Design review of a minibinder against an Acinetobacter antirestriction protein

The starting design is a 64-residue, three-helix minibinder that lies across helices and loops of an Acinetobacter antirestriction protein. All structures and binding effects described here are computed, not measured.

Target sequence: MSFNFPTTDELNEQGFDKQFLSALTHVKKHMDEDSNTPIHFGAFIYFWERYLFAHADRLSENYKGGSWTLENGFWCLDSNDQFDVHTGYGAKYTVNAMEFSIIVNLFALSHMAITTYQQKGNEFINMLSVNFSDYIKLLLDRSLEKLNTEAIYMVTD

Starting binder: MKFDYRNLLKNPEYNKEYIKLLIELGRKFDKALKDPDVSDEEVLALFLKIEEKLSEFKKEAFEQ

In silico complex, binder last:
């Protein structure tokens, strides 16, 4: 894939570093100091990747795996392919790998947030899932010229 | 040659080492999040370092 997504420095010039940091520090403000023993962030990354793979497989029949790297706050698929993605009501959109990555991350994080909602012991993972989802949505608002955001919004509605 | 997560899911040694890495990095990040002396900028820098470490691990596993 020819991927032209903004770099961290380019995003920071648009105030993106402040907003990404705000997502992380929102979680920081809700951390319970008594929970130093549980591994929360590592568990979040572990489950996020597993949910990511499941949703990638589910959402597109022509997705056959690939290389995902965590870059700029979300998992990015390294591919030059286009992917047919389906809504629950049968509508189909064809998207590039970056658009597919964003869609899959949003589904994964939403699923994690729903699963952990008001679940004792999983408040940290719920907060991370919500805040990283909000971060990706803000990224979309700041990067619209490079992406088919209509397809992303229609699939993720 | 593409890294394919499905082949790595069949490798229990990869998963064992990956989980060890996530535990190590996660403990460092959790500690930084709770430490009032760690600035927000330091938290962001640590997150970017975690991304780098995960990328290095996956690249090394792929080259094996």
């Amino acid at each position: 894939m020819s991927f032209n997504f903004p770099t961290t420095d380019e995003l920071n010039e648009q105030g993106f570093d402040k907003q990404f940091l705000s997502a992380l520090t929102h979680v920081k403000k809700h951390m319970d100091e008594d929970s130093n023993t549980p591994i929360h962030f590592g568990a979040f990354i572990y489950f996020w990747e597993r949910y990511l793979f499941a949703h990638a497989d589910r959402l597109s029949e022509n997705y056959k795996g690939g290389s995902w790297t965590l870059e700029n706050g979300f998992w990015c698929l390294d591919s030059n392919d286009q992917f047919d993605v389906h809504t629950g009501y049968g509508a189909k959109y064809t998207v590039n790998a970056m658009e597919f990555s964003i869609i899959v991350n949003l589904f994964a994080l939403s699923h994690m947030a729903i699963t952990t909602y008001q679940q004792k012991g999983n408040e940290f993972i719920n907060m991370l899932s919500v805040n990283f989802s909000d971060y990706i949505k803000l990224l979309l608002d700041r990067s619209l010229e490079k992406l088919n955001t209509e397809a992303i919004y229609m699939v993720t509605d | 040659m593409k890294f394919d997560y499905r082949n790595l899911l069949k490798n229990p040694e990869y998963n064992k080492e990956y989980i060890k890495l996530l535990i190590e990095l996660g403990r460092k990040f959790d500690k930084a999040l709770k430490d009032p002396d760690v600035s927000d900028e330091e938290v962001l820098a640590l997150f970017l370092k975690i991304e780098e470490k995960l990328s290095e691990f996956k690249k090394e596993a792929f080259e094996q």

The binder's first helix sits by target R50 and F53, its second runs past target Y46 and F41 toward K28, and its third stretches from target L21 to W75. Mutations always refer to the binder.

The first variant combines L9Y, L33F and S55A. L9 rests on target R50, L33 on target K28 and F124, and S55 has no steady contact. Together they strengthen the predicted interaction, and this becomes the running best. Y9 adds a hydrogen bond to R50, F33 spreads across target L24, V27, K28, M31 and I39, and A55 stays clear. Either larger aromatic could explain the gain.

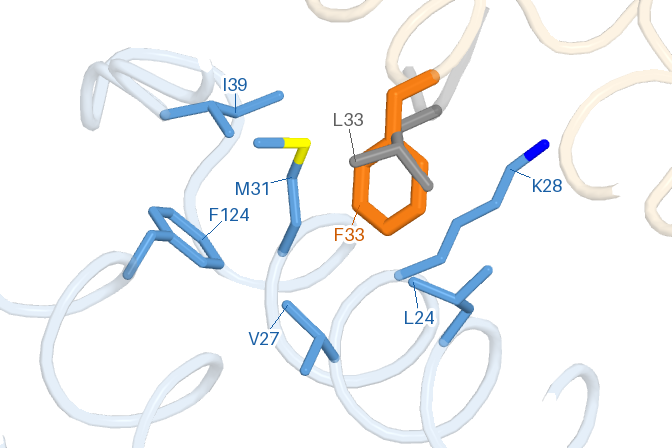
L33F, with the old side chain gray, the new one orange, and target residues including V27, K28 and I39 blue. The close-ups each come from a single predicted structure, whose polar contacts are dashed; some don't hold up in repeat predictions, and the text doesn't count them.

Y5S and E13K follow. Y5 lies against target F53 and S67, while E13 is off the interface. Predicted affinity rises, and both mutations join the running best. S5 keeps F53 and hydrogen-bonds to the target backbone at G66 and W68, binder F3 pairs backbones with target S67, and K13 finds no partner. The smaller side chain plausibly lets the two main chains approach.

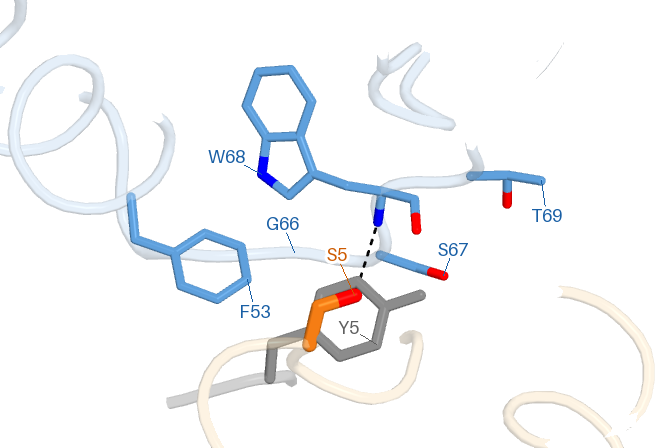
Y5S beside target F53, G66, S67 and W68.

M1H, L48R and K59R replace residues with no steady target contact. They leave modelled binding about where it was and are not kept. Only R48 reaches the target, at F20, apparently to little benefit.

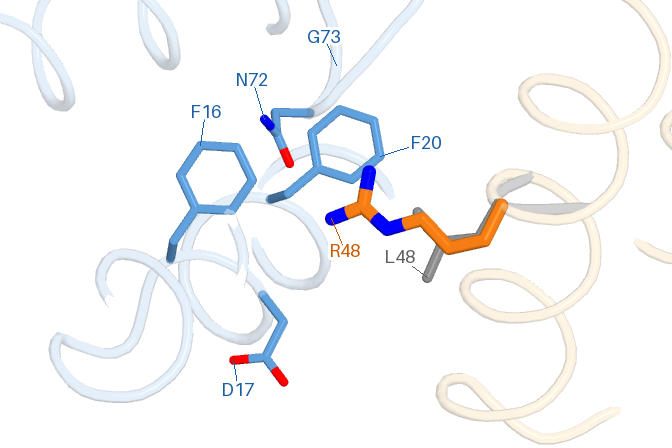
L48R near target D17 and F20.

Next come R6Y, L22V and E51N. R6 touches target F53 and forms a salt bridge with D57, and L22 covers target I45 and Y46. E51 lies along target L70 and E71, hydrogen-bonding to the backbone of N72 and G73. Computed affinity falls sharply. Y6 loses its contacts, V22 trades Y46 for G42, and the shorter N51 reaches only L70. Any of these losses could be responsible.

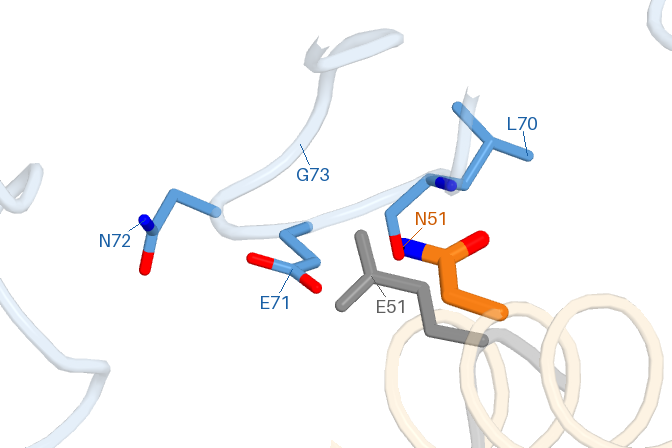
E51N against target L70, E71, N72 and G73.

Y9Q, E41L and E51V alter Y9, now nestled among target Y46, E49, R50 and F53, along with E41 on target L21 and E51 at the N72 loop. The binder is predicted to bind far less readily. No reliable pose emerges, though losing both an aromatic ring and a hydrogen-bonding carboxylate is a plausible cause.

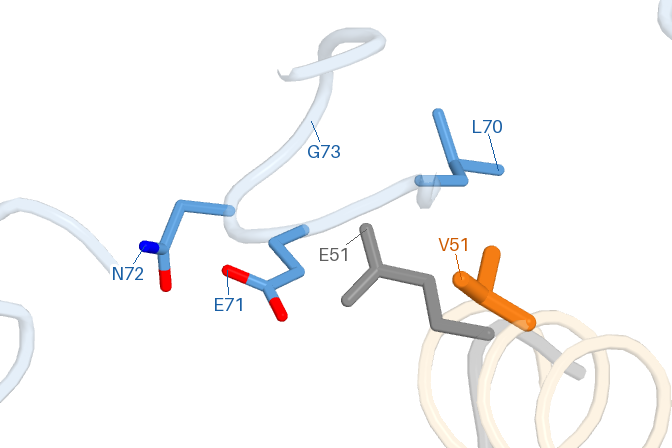
E51V laid onto the earlier pose, by target L70 through G73.

Y18K, F29M and D35I remove a hydrogen bond to target E49, a ring against target F41 and a glancing contact with target K28, respectively. The predicted interaction is much weaker. The model cannot place this binder with confidence, so no new contacts can explain it.

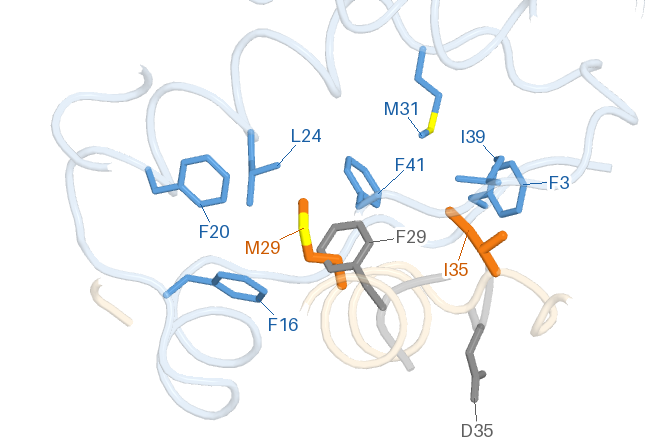
F29M and D35I with target F20, L24, I39 and F41.

F29I and E51K change the ring on target F41 and the glutamate at the target's N72 loop. Modelled affinity drops steeply. I29 still meets F41, and K51 still lies along L70 and E71, but the backbone hydrogen bonds vanish. Lysine cannot accept such bonds from backbone amides, which may account for the decline.

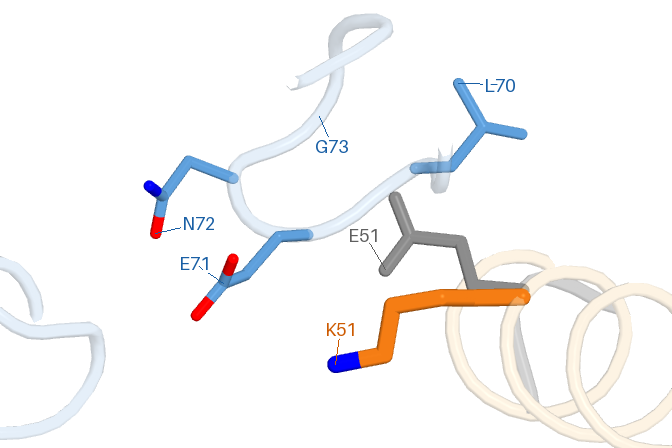
E51K alongside target L70 through G73.

D4K, I19M and E51I act where the binder touches target G65, Y46 and the N72 loop, respectively. They shift computed binding very unfavorably, leaving no trustworthy pose. Isoleucine cannot supply the glutamate's hydrogen bonds, but its share of the loss is unknown.

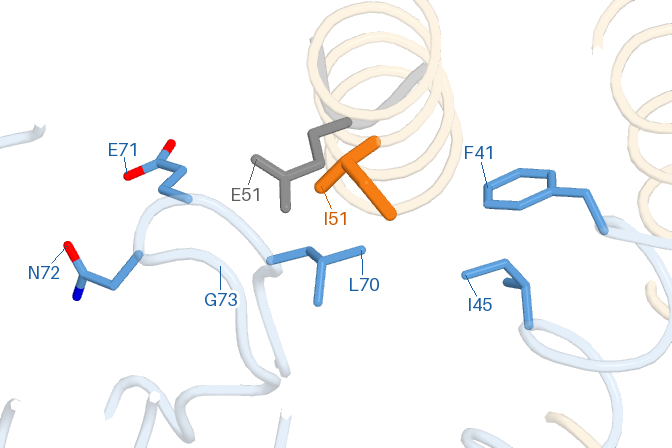
E51I near target I45, L70, N72 and G73.

F29I is now paired with D30W. F29 leans on target F41, while D30 touches target I39 and hydrogen-bonds to the F41 backbone. Predicted affinity is far below the running best. I29 retains F41, but W30 turns to target M31, T37 and P38. That new packing seems a poor substitute for the backbone bond, although F29I may also contribute.

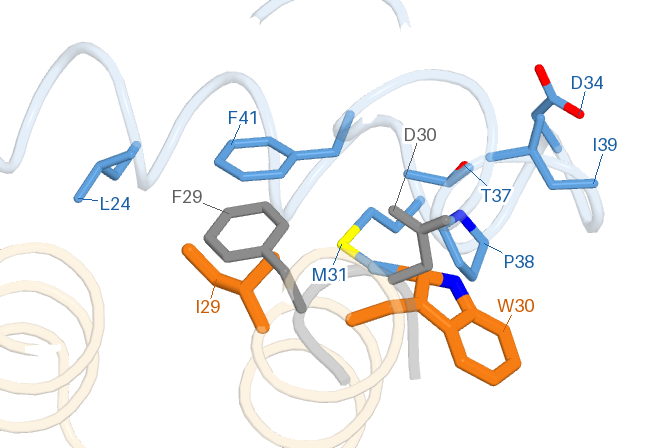
D30W and F29I among target M31, T37, P38 and F41.

Another variant joins D30W with L44I and I50V. Besides the D30 bond to target F41, this affects L44 on target D17, F20 and L21, and I50 on F41. The binder is expected to bind less readily. W30 settles on target L24, V27 and M31, possibly crowding binder F33, which loses contacts. I44 shifts to target L11, and V50 no longer reaches the target.

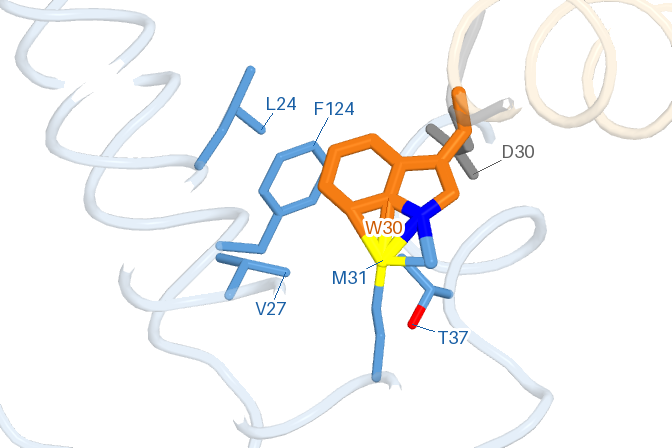
D30W by target L24, V27 and M31, with the old binder laid onto the new pose.

S5T, F33L and F62A involve S5 at target F53, G66 and W68, F33 on target V27, K28, I39 and F124, and the noncontacting F62. The predicted interaction is essentially unchanged, so the running best stands. T5 preserves the backbone bonds, and L33 keeps K28 and F124. Leucine's adequacy here cautions against crediting the earlier gain to F33 alone.

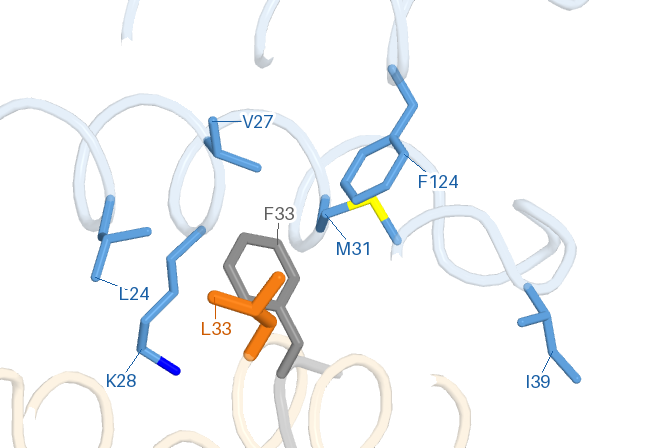
F33L beside target V27, K28, I39 and F124.

K2R, D35N and E51D are conservative swaps at a salt bridge to target D78, a light touch on target K28, and the bonds to target N72 and G73. Computed affinity decreases greatly. R2 and N35 behave as before, whereas D51 touches only target L70, bonding to its backbone. This suggests that position 51 needs glutamate's reach as well as its charge.

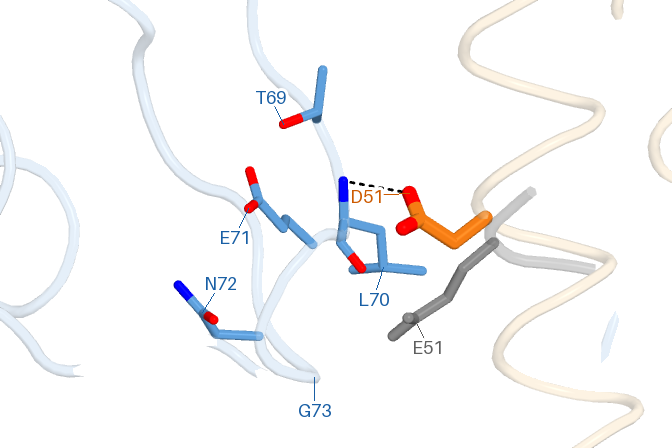
E51D by target T69 through G73.

K34Y, D35E and F62K replace K34 on target I39, D35 at the edge of target K28, and F62 away from the interface. Modelled binding is far poorer, with no dependable pose. The sparse original contacts do not explain so large a change.

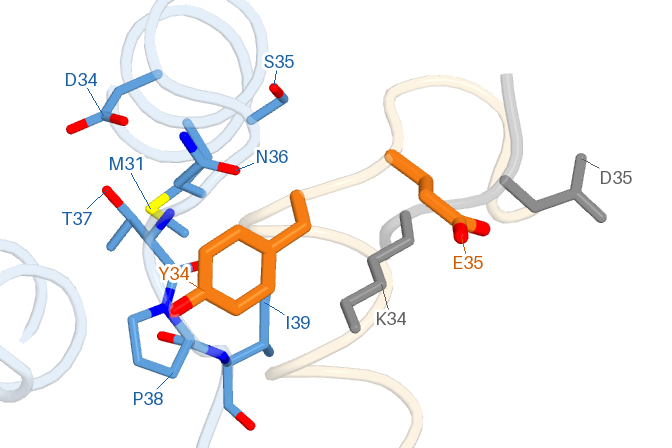
K34Y and D35E laid onto the earlier pose, near target M31, T37 and I39.

D4S and N15K alter D4, which rests on target G65, and N15, which by now has no steady contact. Predicted affinity holds about level, and neither is kept. S4 grazes target G65 and G66, and K15 stays free. Binder F3 loses its backbone bond to target S67 while R6 gains one to target F53, perhaps an even trade.

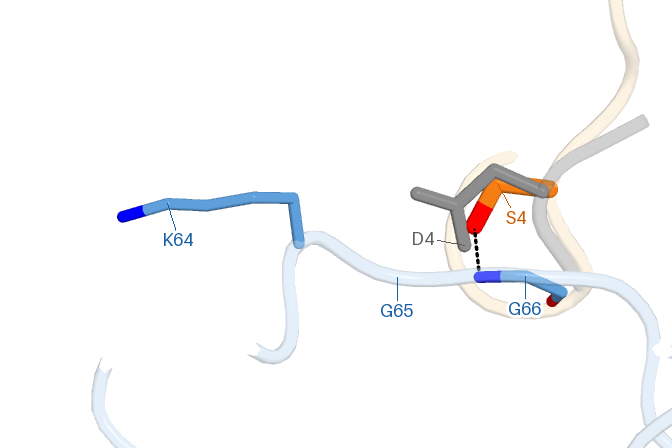
D4S next to target K64, G65 and G66.

D4Y, L22Q and D30M change the contacts with target G65, the I45/Y46 patch and the F41 backbone, respectively. The binder is predicted to bind much less readily, and its placement is uncertain. A polar group on a nonpolar patch and the loss of aspartate's hydrogen bond are both possible causes.

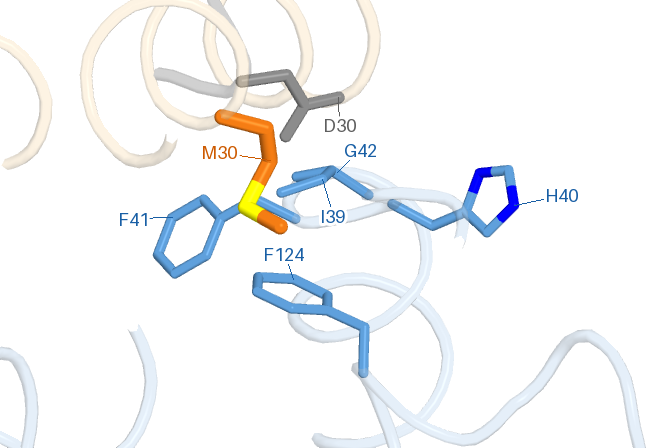
D30M laid onto the earlier pose, by target I39, H40 and F41.

E24K and D37K reverse two charges that make no steady target contact. They leave the computed interaction about as it was and are not adopted. Neither lysine engages the target, which probably explains the tolerance.

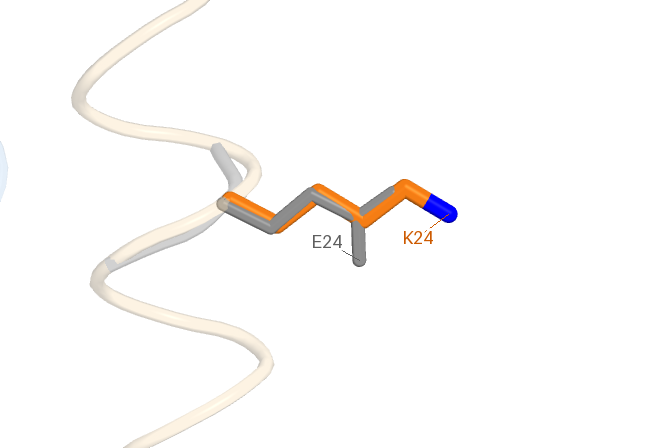
E24K, with no target residue close enough to draw.

F33V, D40I and L54F affect three sites. F33 covers target V27, K28, I39 and F124, and L54 skims target I45, L70 and W75. D40 touches target L21, hydrogen-bonds to T25 and forms a salt bridge with K28. Predicted affinity falls heavily, and no credible pose is found. Lost packing, lost polar bonds or crowding by F54 could each contribute.

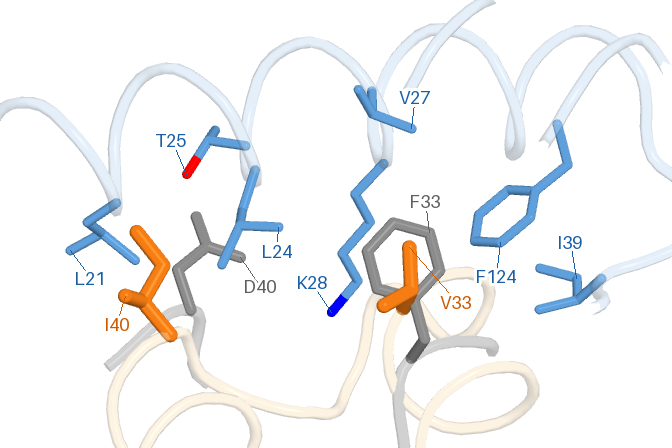
F33V and D40I laid onto the earlier pose, near target T25, K28 and F124.

The best design overall is the second variant, carrying Y5S, L9Y, E13K, L33F and S55A. It has a confidently modelled interface and is predicted to bind better than the start.

Final binder: MKFDSRNLYKNPKYNKEYIKLLIELGRKFDKAFKDPDVSDEEVLALFLKIEEKLAEFKKEAFEQ

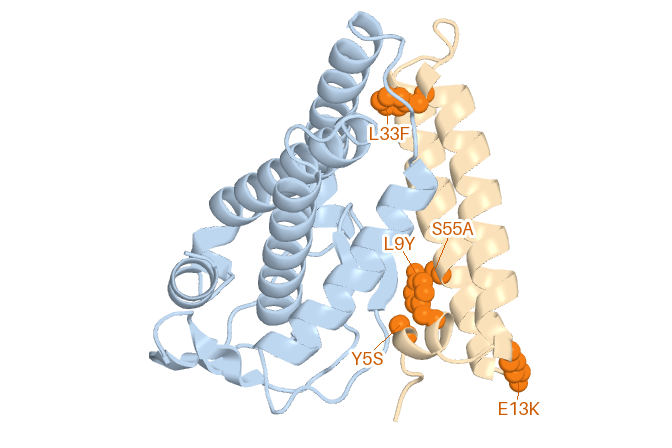
The final complex, with the target pale blue, the binder pale orange and the changed side chains as orange spheres.

For this target, the predictions favor nonpolar packing flanked by hydrogen bonds to its backbone, though no mutation was tested alone. At the binder's N terminus, they favor serine or threonine at 5 beside target G66 and W68, arginine at 6 for target D57, and tyrosines at 9 and 18 around target E49. The nonpolar face uses binder I19 and L22 on target Y46, F29, F47 and I50 on target F41, L44 on target F20, and phenylalanine or leucine at 33 by target K28 and F124.

Among the binder's acidic residues, the predictions favor E51 for the target's N72 and G73 backbone, D30 for its F41 backbone and, less certainly, D40 for its T25 and K28. Every variant replacing E51 or D30 has weaker predicted binding, so avoid shortening or removing the carboxylate at 51 or putting a bulky nonpolar residue at 30. Variants altering D35 also fare poorly, for reasons the contacts leave open. Binder positions 1, 15, 24, 37, 48 and 59 appear to tolerate change, with little predicted gain.